Nanobody design against an LpdD-like protein

A glutamate near the end of a helix is the landmark of this site on an LpdD-like chaperone-like domain-containing protein from Candidatus Methanosuratincola. The structures described here, like every effect on binding, are computational predictions rather than measurements.

Target: MGITASFGKGRYRIFAEAIQAGDGIIVYVGGGERPHIGGFSLSDPPASAVSFSIPLHKDFVVSHQVSEKVSRATGKRCLAVSGIHVENATKEEISMLVNNALACTDILIELMREAGLSSTASTSPTS

Starting nanobody: DVQLVESGGGLVNPGGSLRLSCAASGRTVSDLAMGWFRQAPGKEREFVVAIGWDDSIVDAVSLEGRFTISRDNAKNTVYLQINSLRPEDTAVYYCASDATRGGRPRINEDYYDYWGQGTLVTVSS

Structure prediction before any mutation:
């Protein structure tokens, strides 16, 4: 509900919004020059994420990473939708956009914990 | 200690714009999470927008992008640009900061340790 996180400037700006959907979470991550729907991923713990992307315009797809990060942090099913586009992006620009998207995701996770949306206490031994 | 002083409030017509300033002293604003909150008469104080040390921003979707935070490190000042003002935007606007270096933007007012005294914005009806 009601919160947008953003990071980056100009054509590299990424924003993300999370919506509580019952016991699950929906996250949209968009930005660059033309926000859109480029793909989505569903993470449903303990199962691995399942991803789908729109094949004709292969902008980079970050939804897999976002859904897994949110699901791991919250213990909840997460549907992540991504739509990030920068015309003629270089590999370096794509890397920056992905990093900005993950930074937005980290902010959303912290805000969800602050609001009490994350109930999973993972005490798994570290290796 | 951080001291925060808001300014720029006043009476404005609907549809107008206003820029509020929050001058900080005691610490550089670039190190801190800074936020804007508002309290309308008879209501609880509510979150408007915040900026983190790394220029990350969190804002309330319900405000429809009409509220923009920015930071001027040379003046040690944070701004709130308010566009398309509506009568329901009438409130005392507060600037807030955390005490912790490297802070990320937060929506819960209890996170913020330092508060200005507020500046009144009145939008005529």
């Amino acid at each position: 509900m009601g919160i947008t996180a953003s990071f980056g400037k100009g054509r590299y700006r990424i924003f993300a919004e999370a919506i509580q959907a019952g016991d699950g979470i929906i996250v949209y991550v968009g930005g660059g020059e033309r926000p859109h729907i480029g793909g989505f991923s569903l993470s449903d713990p303990p199962a691995s994420a399942v991803s789908f992307s729109i094949p004709l315009h292969k902008d980079f797809v970050v939804s897999h990473q976002v859904s897994e990060k949110v699901s791991r942090a919250t213990g909840k099913r997460c549907l992540a939708v991504s739509g990030i586009h920068v015309e003629n992006a270089t590999k370096e620009e794509i890397s920056m956009l992905v990093n900005n998207a993950l930074a937005c995701t980290d902010i959303l996770i912290e805000l969800m914990r602050e609001a009490g949306l994350s109930s999973t206490a993972s005490t798994s031994p570290t290796s | 200690d951080v001291q925060l002083v808001e300014s720029g409030g006043g009476l404005v017509n609907p549809g107008g714009s206003l820029r509020l300033s929050c001058a900080a002293s005691g610490r550089t604003v670039s190190d801190l999470a800074m936020g804007w909150f508002r309290q309308a008469p008879g209501k609880e104080r509510e979150f408007v927008v915040a900026i983190g040390w790394d220029d990350s921003i969190v804002d309330a979707v319900s405000l429809e992008g009409r509220f923009t935070i920015s930071r001027d490190n040379a003046k040690n000042t944070v701004y709130l640009q308010i566009n398309s003002l509506r009568p329901e935007d009438t409130a005392v606007y507060y600037c807030a900061s955390d005490a912790t270096r490297g802070g990320r933007p937060r929506i819960n007012e209890d996170y913020y340790d330092y508060w200005g005294q507020g500046t009144l914005v009145t939008v005529s009806s």

Numbering is sequential along each chain, with no antibody scheme. Initially, the binder's CDR2 runs along the target strand spanning I3 to F7, while CDR3 meets the helix bearing target E110, L111 and E114. Every change is in the binder, and each variant is compared with the parent, the best design so far.

1. Binder N108 in CDR3 touches target E114 and hydrogen-bonds to it through its own backbone. What does N to D at position 108 do? Result: Predicted binding is much weaker, and no reliable pose emerges. A negative charge beside the glutamate probably repels it.

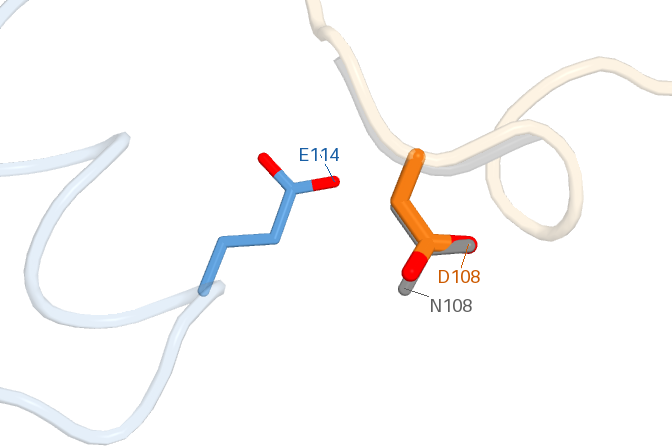
N to D at position 108 beside target E114, with the old side chain gray, the new one orange and the target blue. Throughout, dashed lines are the polar contacts of just the one model drawn; the text follows the consensus of the predictions, so the two can differ.

2. Binder R106 forms a salt bridge with target E110 and, like N108, contacts target E114. What follows from R to Q at position 106 with N to H at position 108? Result: A large predicted loss, with the binder's placement uncertain. Glutamine cannot form the salt bridge, though the histidine may also contribute.

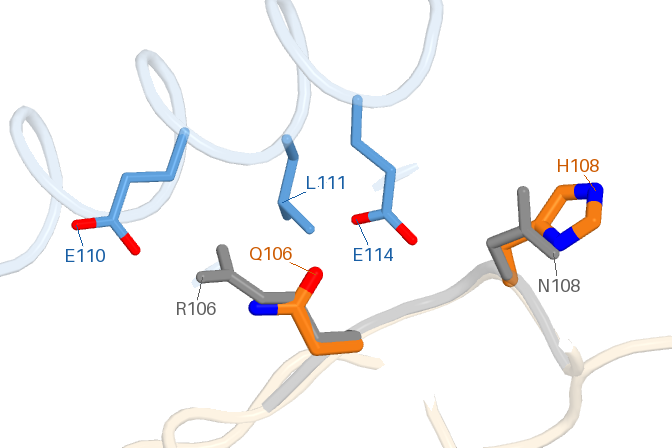
R to Q at position 106 and N to H at position 108, with target E110, L111 and E114.

3. Binder I107 rests against target I3 and L111, and binder N108 against target E114. How does I to R at position 107 fare with N to Y at position 108? Result: The pair is predicted to destabilize the complex severely, leaving no dependable pose. Arginine plausibly suits the hydrophobic patch poorly, and tyrosine may crowd the helix.

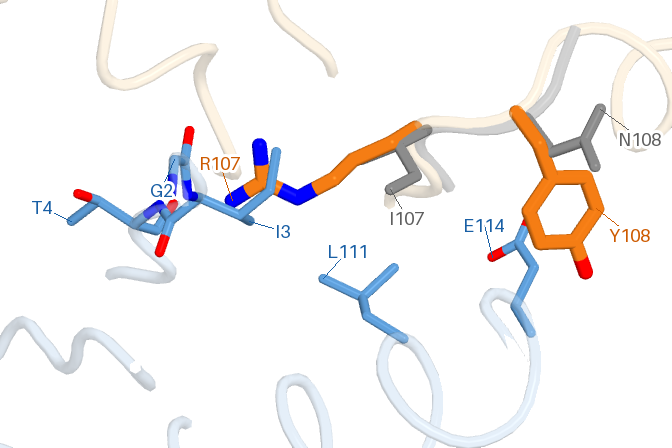
I to R at position 107 and N to Y at position 108, near target I3, L111 and E114.

4. Binder R104 in CDR3 only grazes target D106, I107 and E110. What about R to Q at position 104? Result: The modelled interaction gets much weaker, and its geometry is unresolved. Even with little direct contact, arginine's charge may attract this acidic stretch of helix.

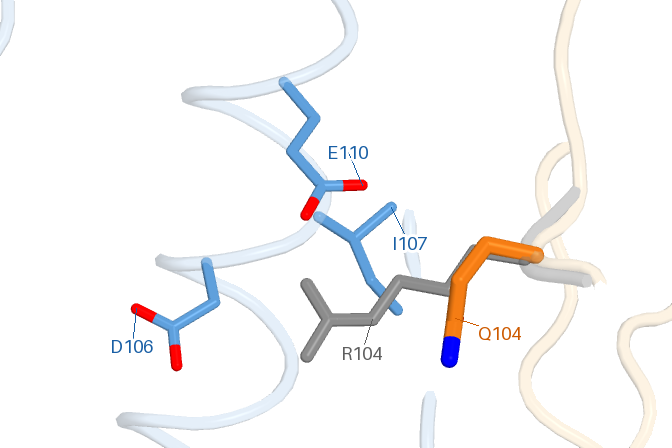
R to Q at position 104, with target D106, I107 and E110.

5. In CDR2, binder D54 touches target F7, and binder I57 makes a backbone-to-backbone hydrogen bond with target S6. What comes of D to E at position 54 with I to F at position 57? Result: Predicted binding falls sharply, without a trustworthy pose. Larger side chains might disturb the strand pairing, but neither change is isolated.

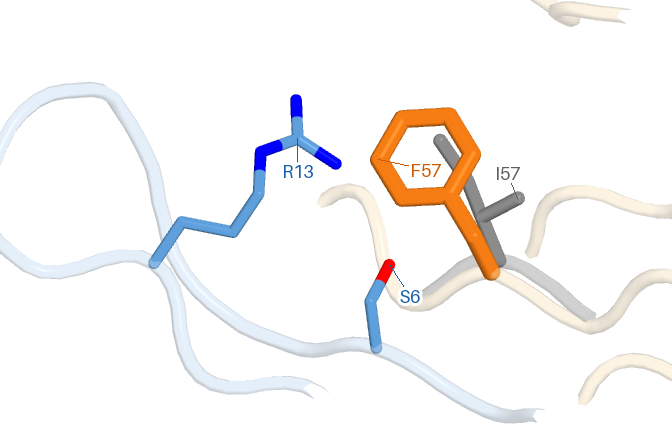
I to F at position 57, with target S6 and R13.

6. Binder R104 lies loosely against target D106, I107 and E110. How does R to N at position 104 compare with the parent? Result: It is predicted to diminish binding greatly, and the binder finds no clear position. As with glutamine, a neutral amide apparently cannot replace the long, positive side chain.

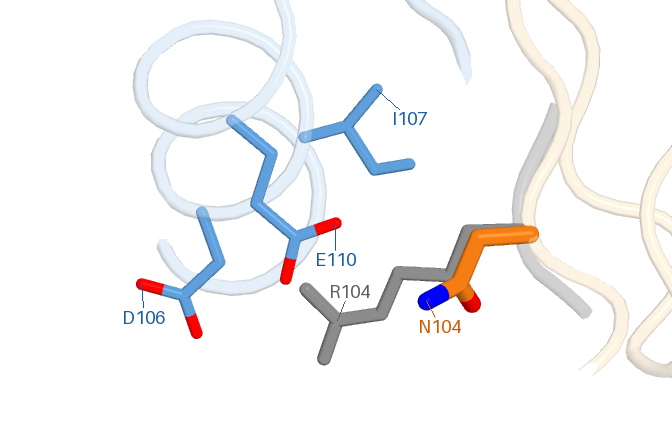
R to N at position 104, with target D106, I107 and E110.

7. Binder S56 contacts target F7, binder I57 pairs with target S6, and binder R104 skims the helix. What happens with S to P at position 56, I to F at position 57 and R to P at position 104? Result: The predicted loss is large and the pose uncertain. Removing R104 could suffice, and prolines may also distort both loops.

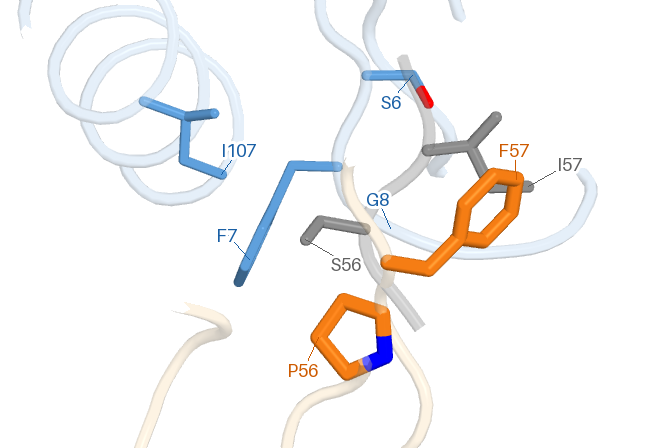
S to P at position 56 and I to F at position 57, near target S6, F7 and G8.

8. Binder I57 pairs with target S6, binder I107 touches target I3 and L111, and binder Y111 brushes target E114. What is the effect of I to E at position 57, I to F at position 107 and Y to R at position 111? Result: Predicted binding is stronger, and this variant becomes the parent. Binder E57 keeps the backbone bond. Binder F107 retains isoleucine's partners, reaches target E114 and A115, and hydrogen-bonds to E114 through its backbone. Binder R111 settles against E114, and binder N108 gains a hydrogen bond to that residue's backbone. Fuller packing and complementary charge are plausible causes, though no single change can be credited.

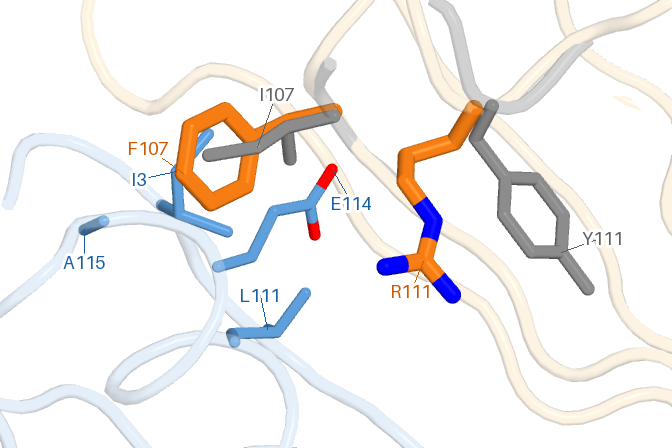
I to F at position 107 and Y to R at position 111, with target I3, L111, E114 and A115.

9. Binder D54 touches target F7, binder R104 grazes the helix, and binder F107 spans target I3, L111, E114 and A115. What do D to L at position 54, R to Y at position 104 and F to H at position 107 do together? Result: The modelled interaction gets far weaker, with no credible pose. Losing R104's charge and placing a more polar ring on the hydrophobic patch are both suspects.

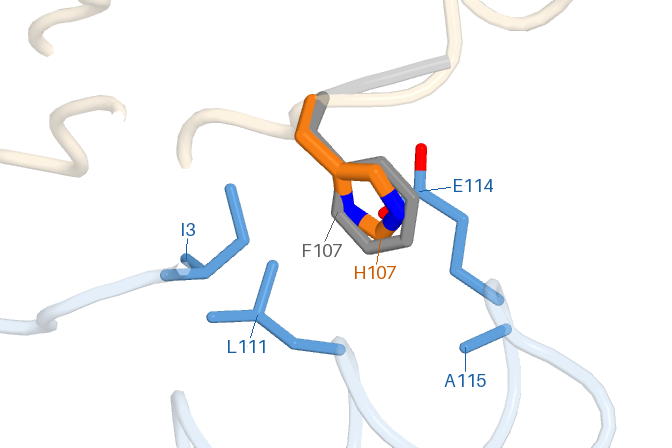
F to H at position 107, with target I3, L111, E114 and A115.

10. Binder P105 lightly touches target L111, which binder F107 also contacts. What about P to M at position 105 with F to H at position 107? Result: This is predicted to destabilize the complex greatly, and the arrangement is unclear. Proline may hold CDR3 in shape, and histidine may cover the patch less well.

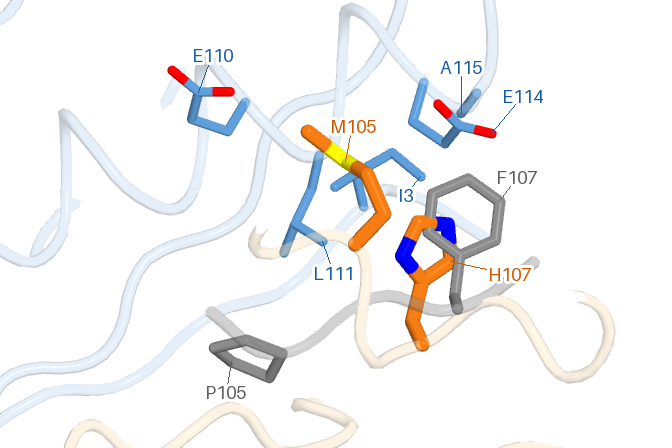
P to M at position 105 and F to H at position 107, near target I3, L111 and E114.

11. Binder V58 in CDR2 sits against target I3 and L111. What does V to A at position 58 do? Result: It is predicted to boost binding and is carried forward. Alanine touches only L111, so added contact here is not the explanation. A smaller side chain may let the binder settle closer, as binder S56 and P105 now contact target I107.

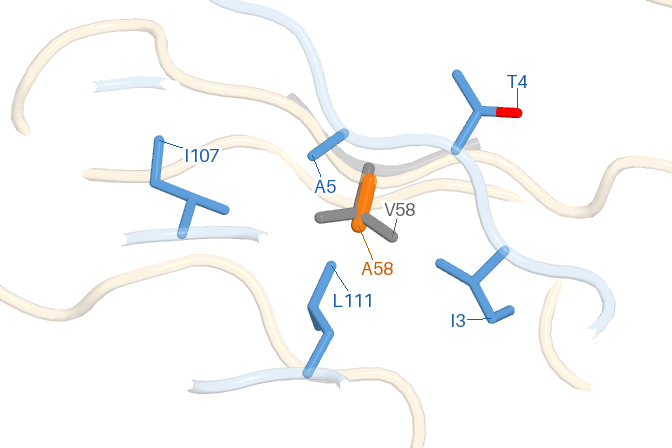
V to A at position 58, with target I3, A5, I107 and L111.

12. Binder R106 bridges to target E110 and touches target E114, with which binder N108 forms hydrogen bonds. How does R to I at position 106 fare with N to S at position 108? Result: Predicted binding is much weaker. Both new residues still touch E114, but the salt bridge and the hydrogen bonds from position 108 vanish, suggesting that contact alone cannot replace polar pairing.

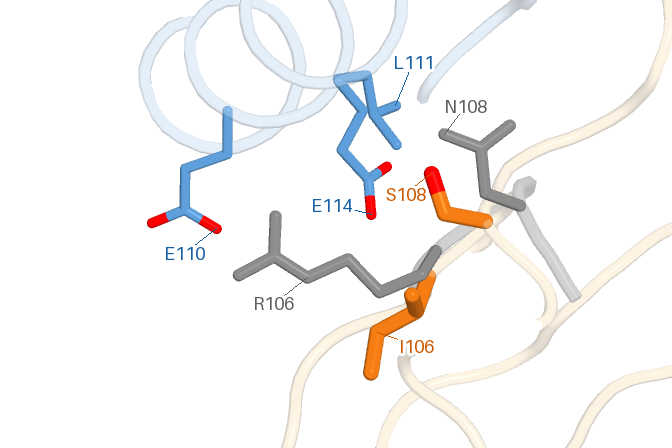
R to I at position 106 and N to S at position 108, with target E110, L111 and E114.

13. Binder E57 pairs with the backbone of target S6, and binder P105 leans on target I107. What follows from E to N at position 57 with P to L at position 105? Result: A steep predicted loss, with no well-defined pose. Asparagine could make the same backbone bond, so lost proline rigidity is a tentative explanation.

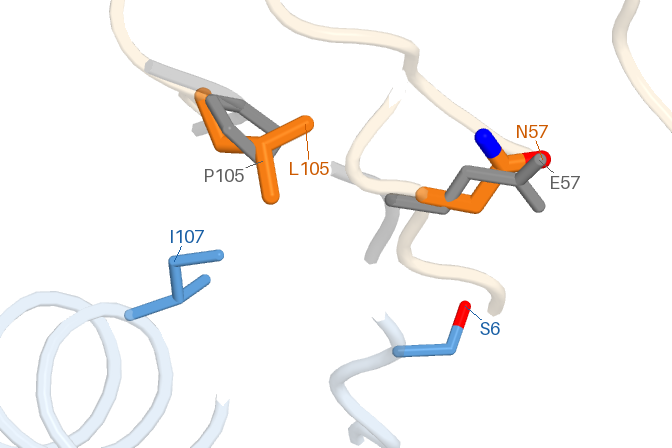
E to N at position 57 and P to L at position 105, with target S6 and I107.

14. Binder S56 touches target F7 and I107, binder F107 covers the hydrophobic patch, and binder N108 bonds to target E114. What comes of S to K at position 56, F to Q at position 107 and N to Y at position 108? Result: The trio is predicted to diminish binding severely, and its placement is unreliable. Lost aromatic packing or crowding by the larger newcomers could be responsible.

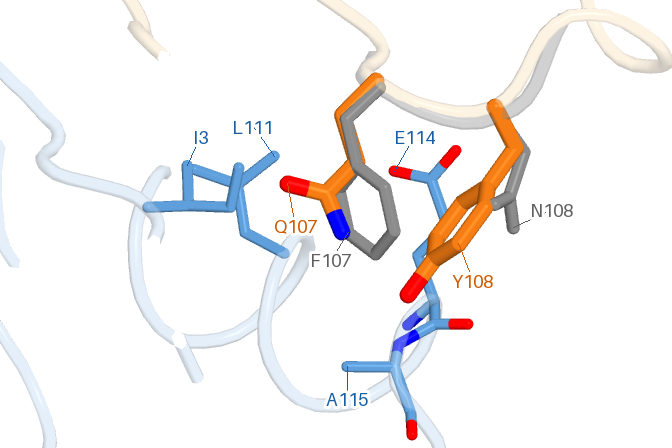
F to Q at position 107 and N to Y at position 108, with target I3, L111, E114 and A115.

15. Binder F107 contacts target I3, L111, E114 and A115, while binder R111 now only brushes E114. What happens with F to V at position 107 and R to Y at position 111? Result: The modelled interaction gets much weaker. Valine loses A115 but keeps the other contacts, tyrosine rests on E114, and binder R106 gains a salt bridge to E114. That bridge apparently cannot offset the smaller hydrophobic group, the lost charge, or both.

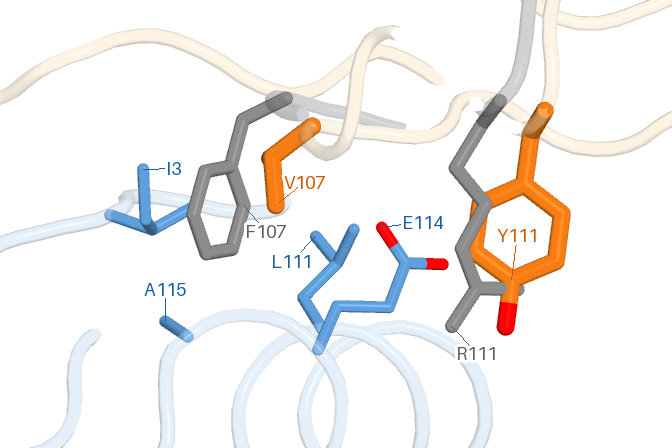
F to V at position 107 and R to Y at position 111, with target I3, L111, E114 and A115.

16. Binder D54 and S56 both touch target F7, and S56 also meets target I107. What about D to Q at position 54 with S to K at position 56? Result: Predicted binding drops heavily, and no convincing pose remains. Longer side chains may not fit, and the more positive loop might repel target K9.

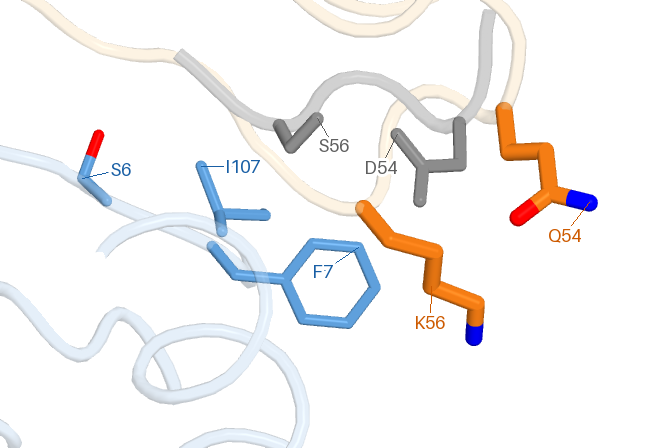
D to Q at position 54 and S to K at position 56, with target S6, F7 and I107.

17. Binder D59 in CDR2 makes a backbone-to-backbone hydrogen bond with target T4, while D98 in CDR3 has no lasting target contact. What is the effect of D to N at position 59 with D to N at position 98? Result: A predicted gain, and both changes are kept. Binder N59 preserves the bond and N98 still lacks steady contact, so the contacts do not explain it. Less negative charge may suit the acidic helix.

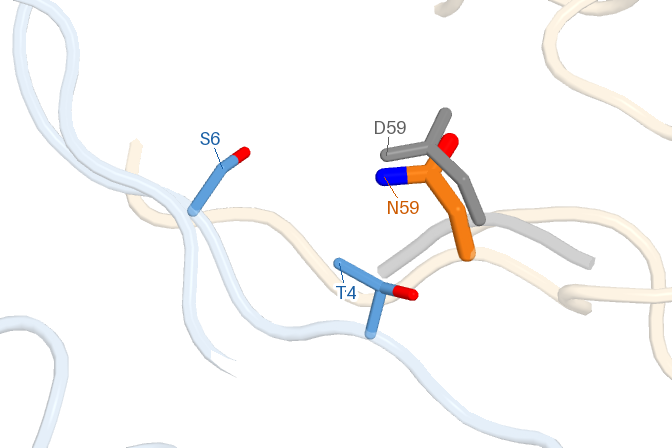
D to N at position 59, with target T4 and S6.

Variant 17 is the best overall, with a confidently modelled interface and far stronger predicted binding than the start. It carries binder E57, A58, N59, N98, F107 and R111.

Final nanobody: DVQLVESGGGLVNPGGSLRLSCAASGRTVSDLAMGWFRQAPGKEREFVVAIGWDDSEANAVSLEGRFTISRDNAKNTVYLQINSLRPEDTAVYYCASNATRGGRPRFNEDRYDYWGQGTLVTVSS

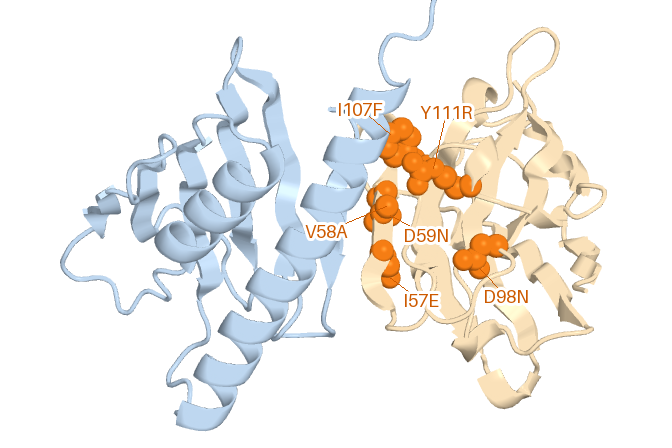
The final complex, with the target pale blue, the binder pale orange and side chains that differ from the start as orange spheres.

The predictions favor a binder that engages both strand and helix. Along the strand, binder E57, N59 and V61 pair through their backbones with target S6, T4 and G2. Compact binder residues D54 and S56 meet target F7, and binder D55 forms a salt bridge with target K9. On the hydrophobic patch around target I3 and L111, the favored combination is a small alanine at binder position 58, a phenylalanine at 107 and the framework's F47.

At the helix, the predictions favor arginines at binder positions 104 and 106, both finally bridging to target E110. Binder P105 rests on target I107, while binder R111 and the neutral, hydrogen-bonding N108 meet target E114. The clearest things to avoid are an aspartate at 108 and a neutral replacement for R104. Polar or smaller residues at 107, longer ones at 54 and 56, and removal of P105 or R106 also look unfavorable, though these appear only in combined changes.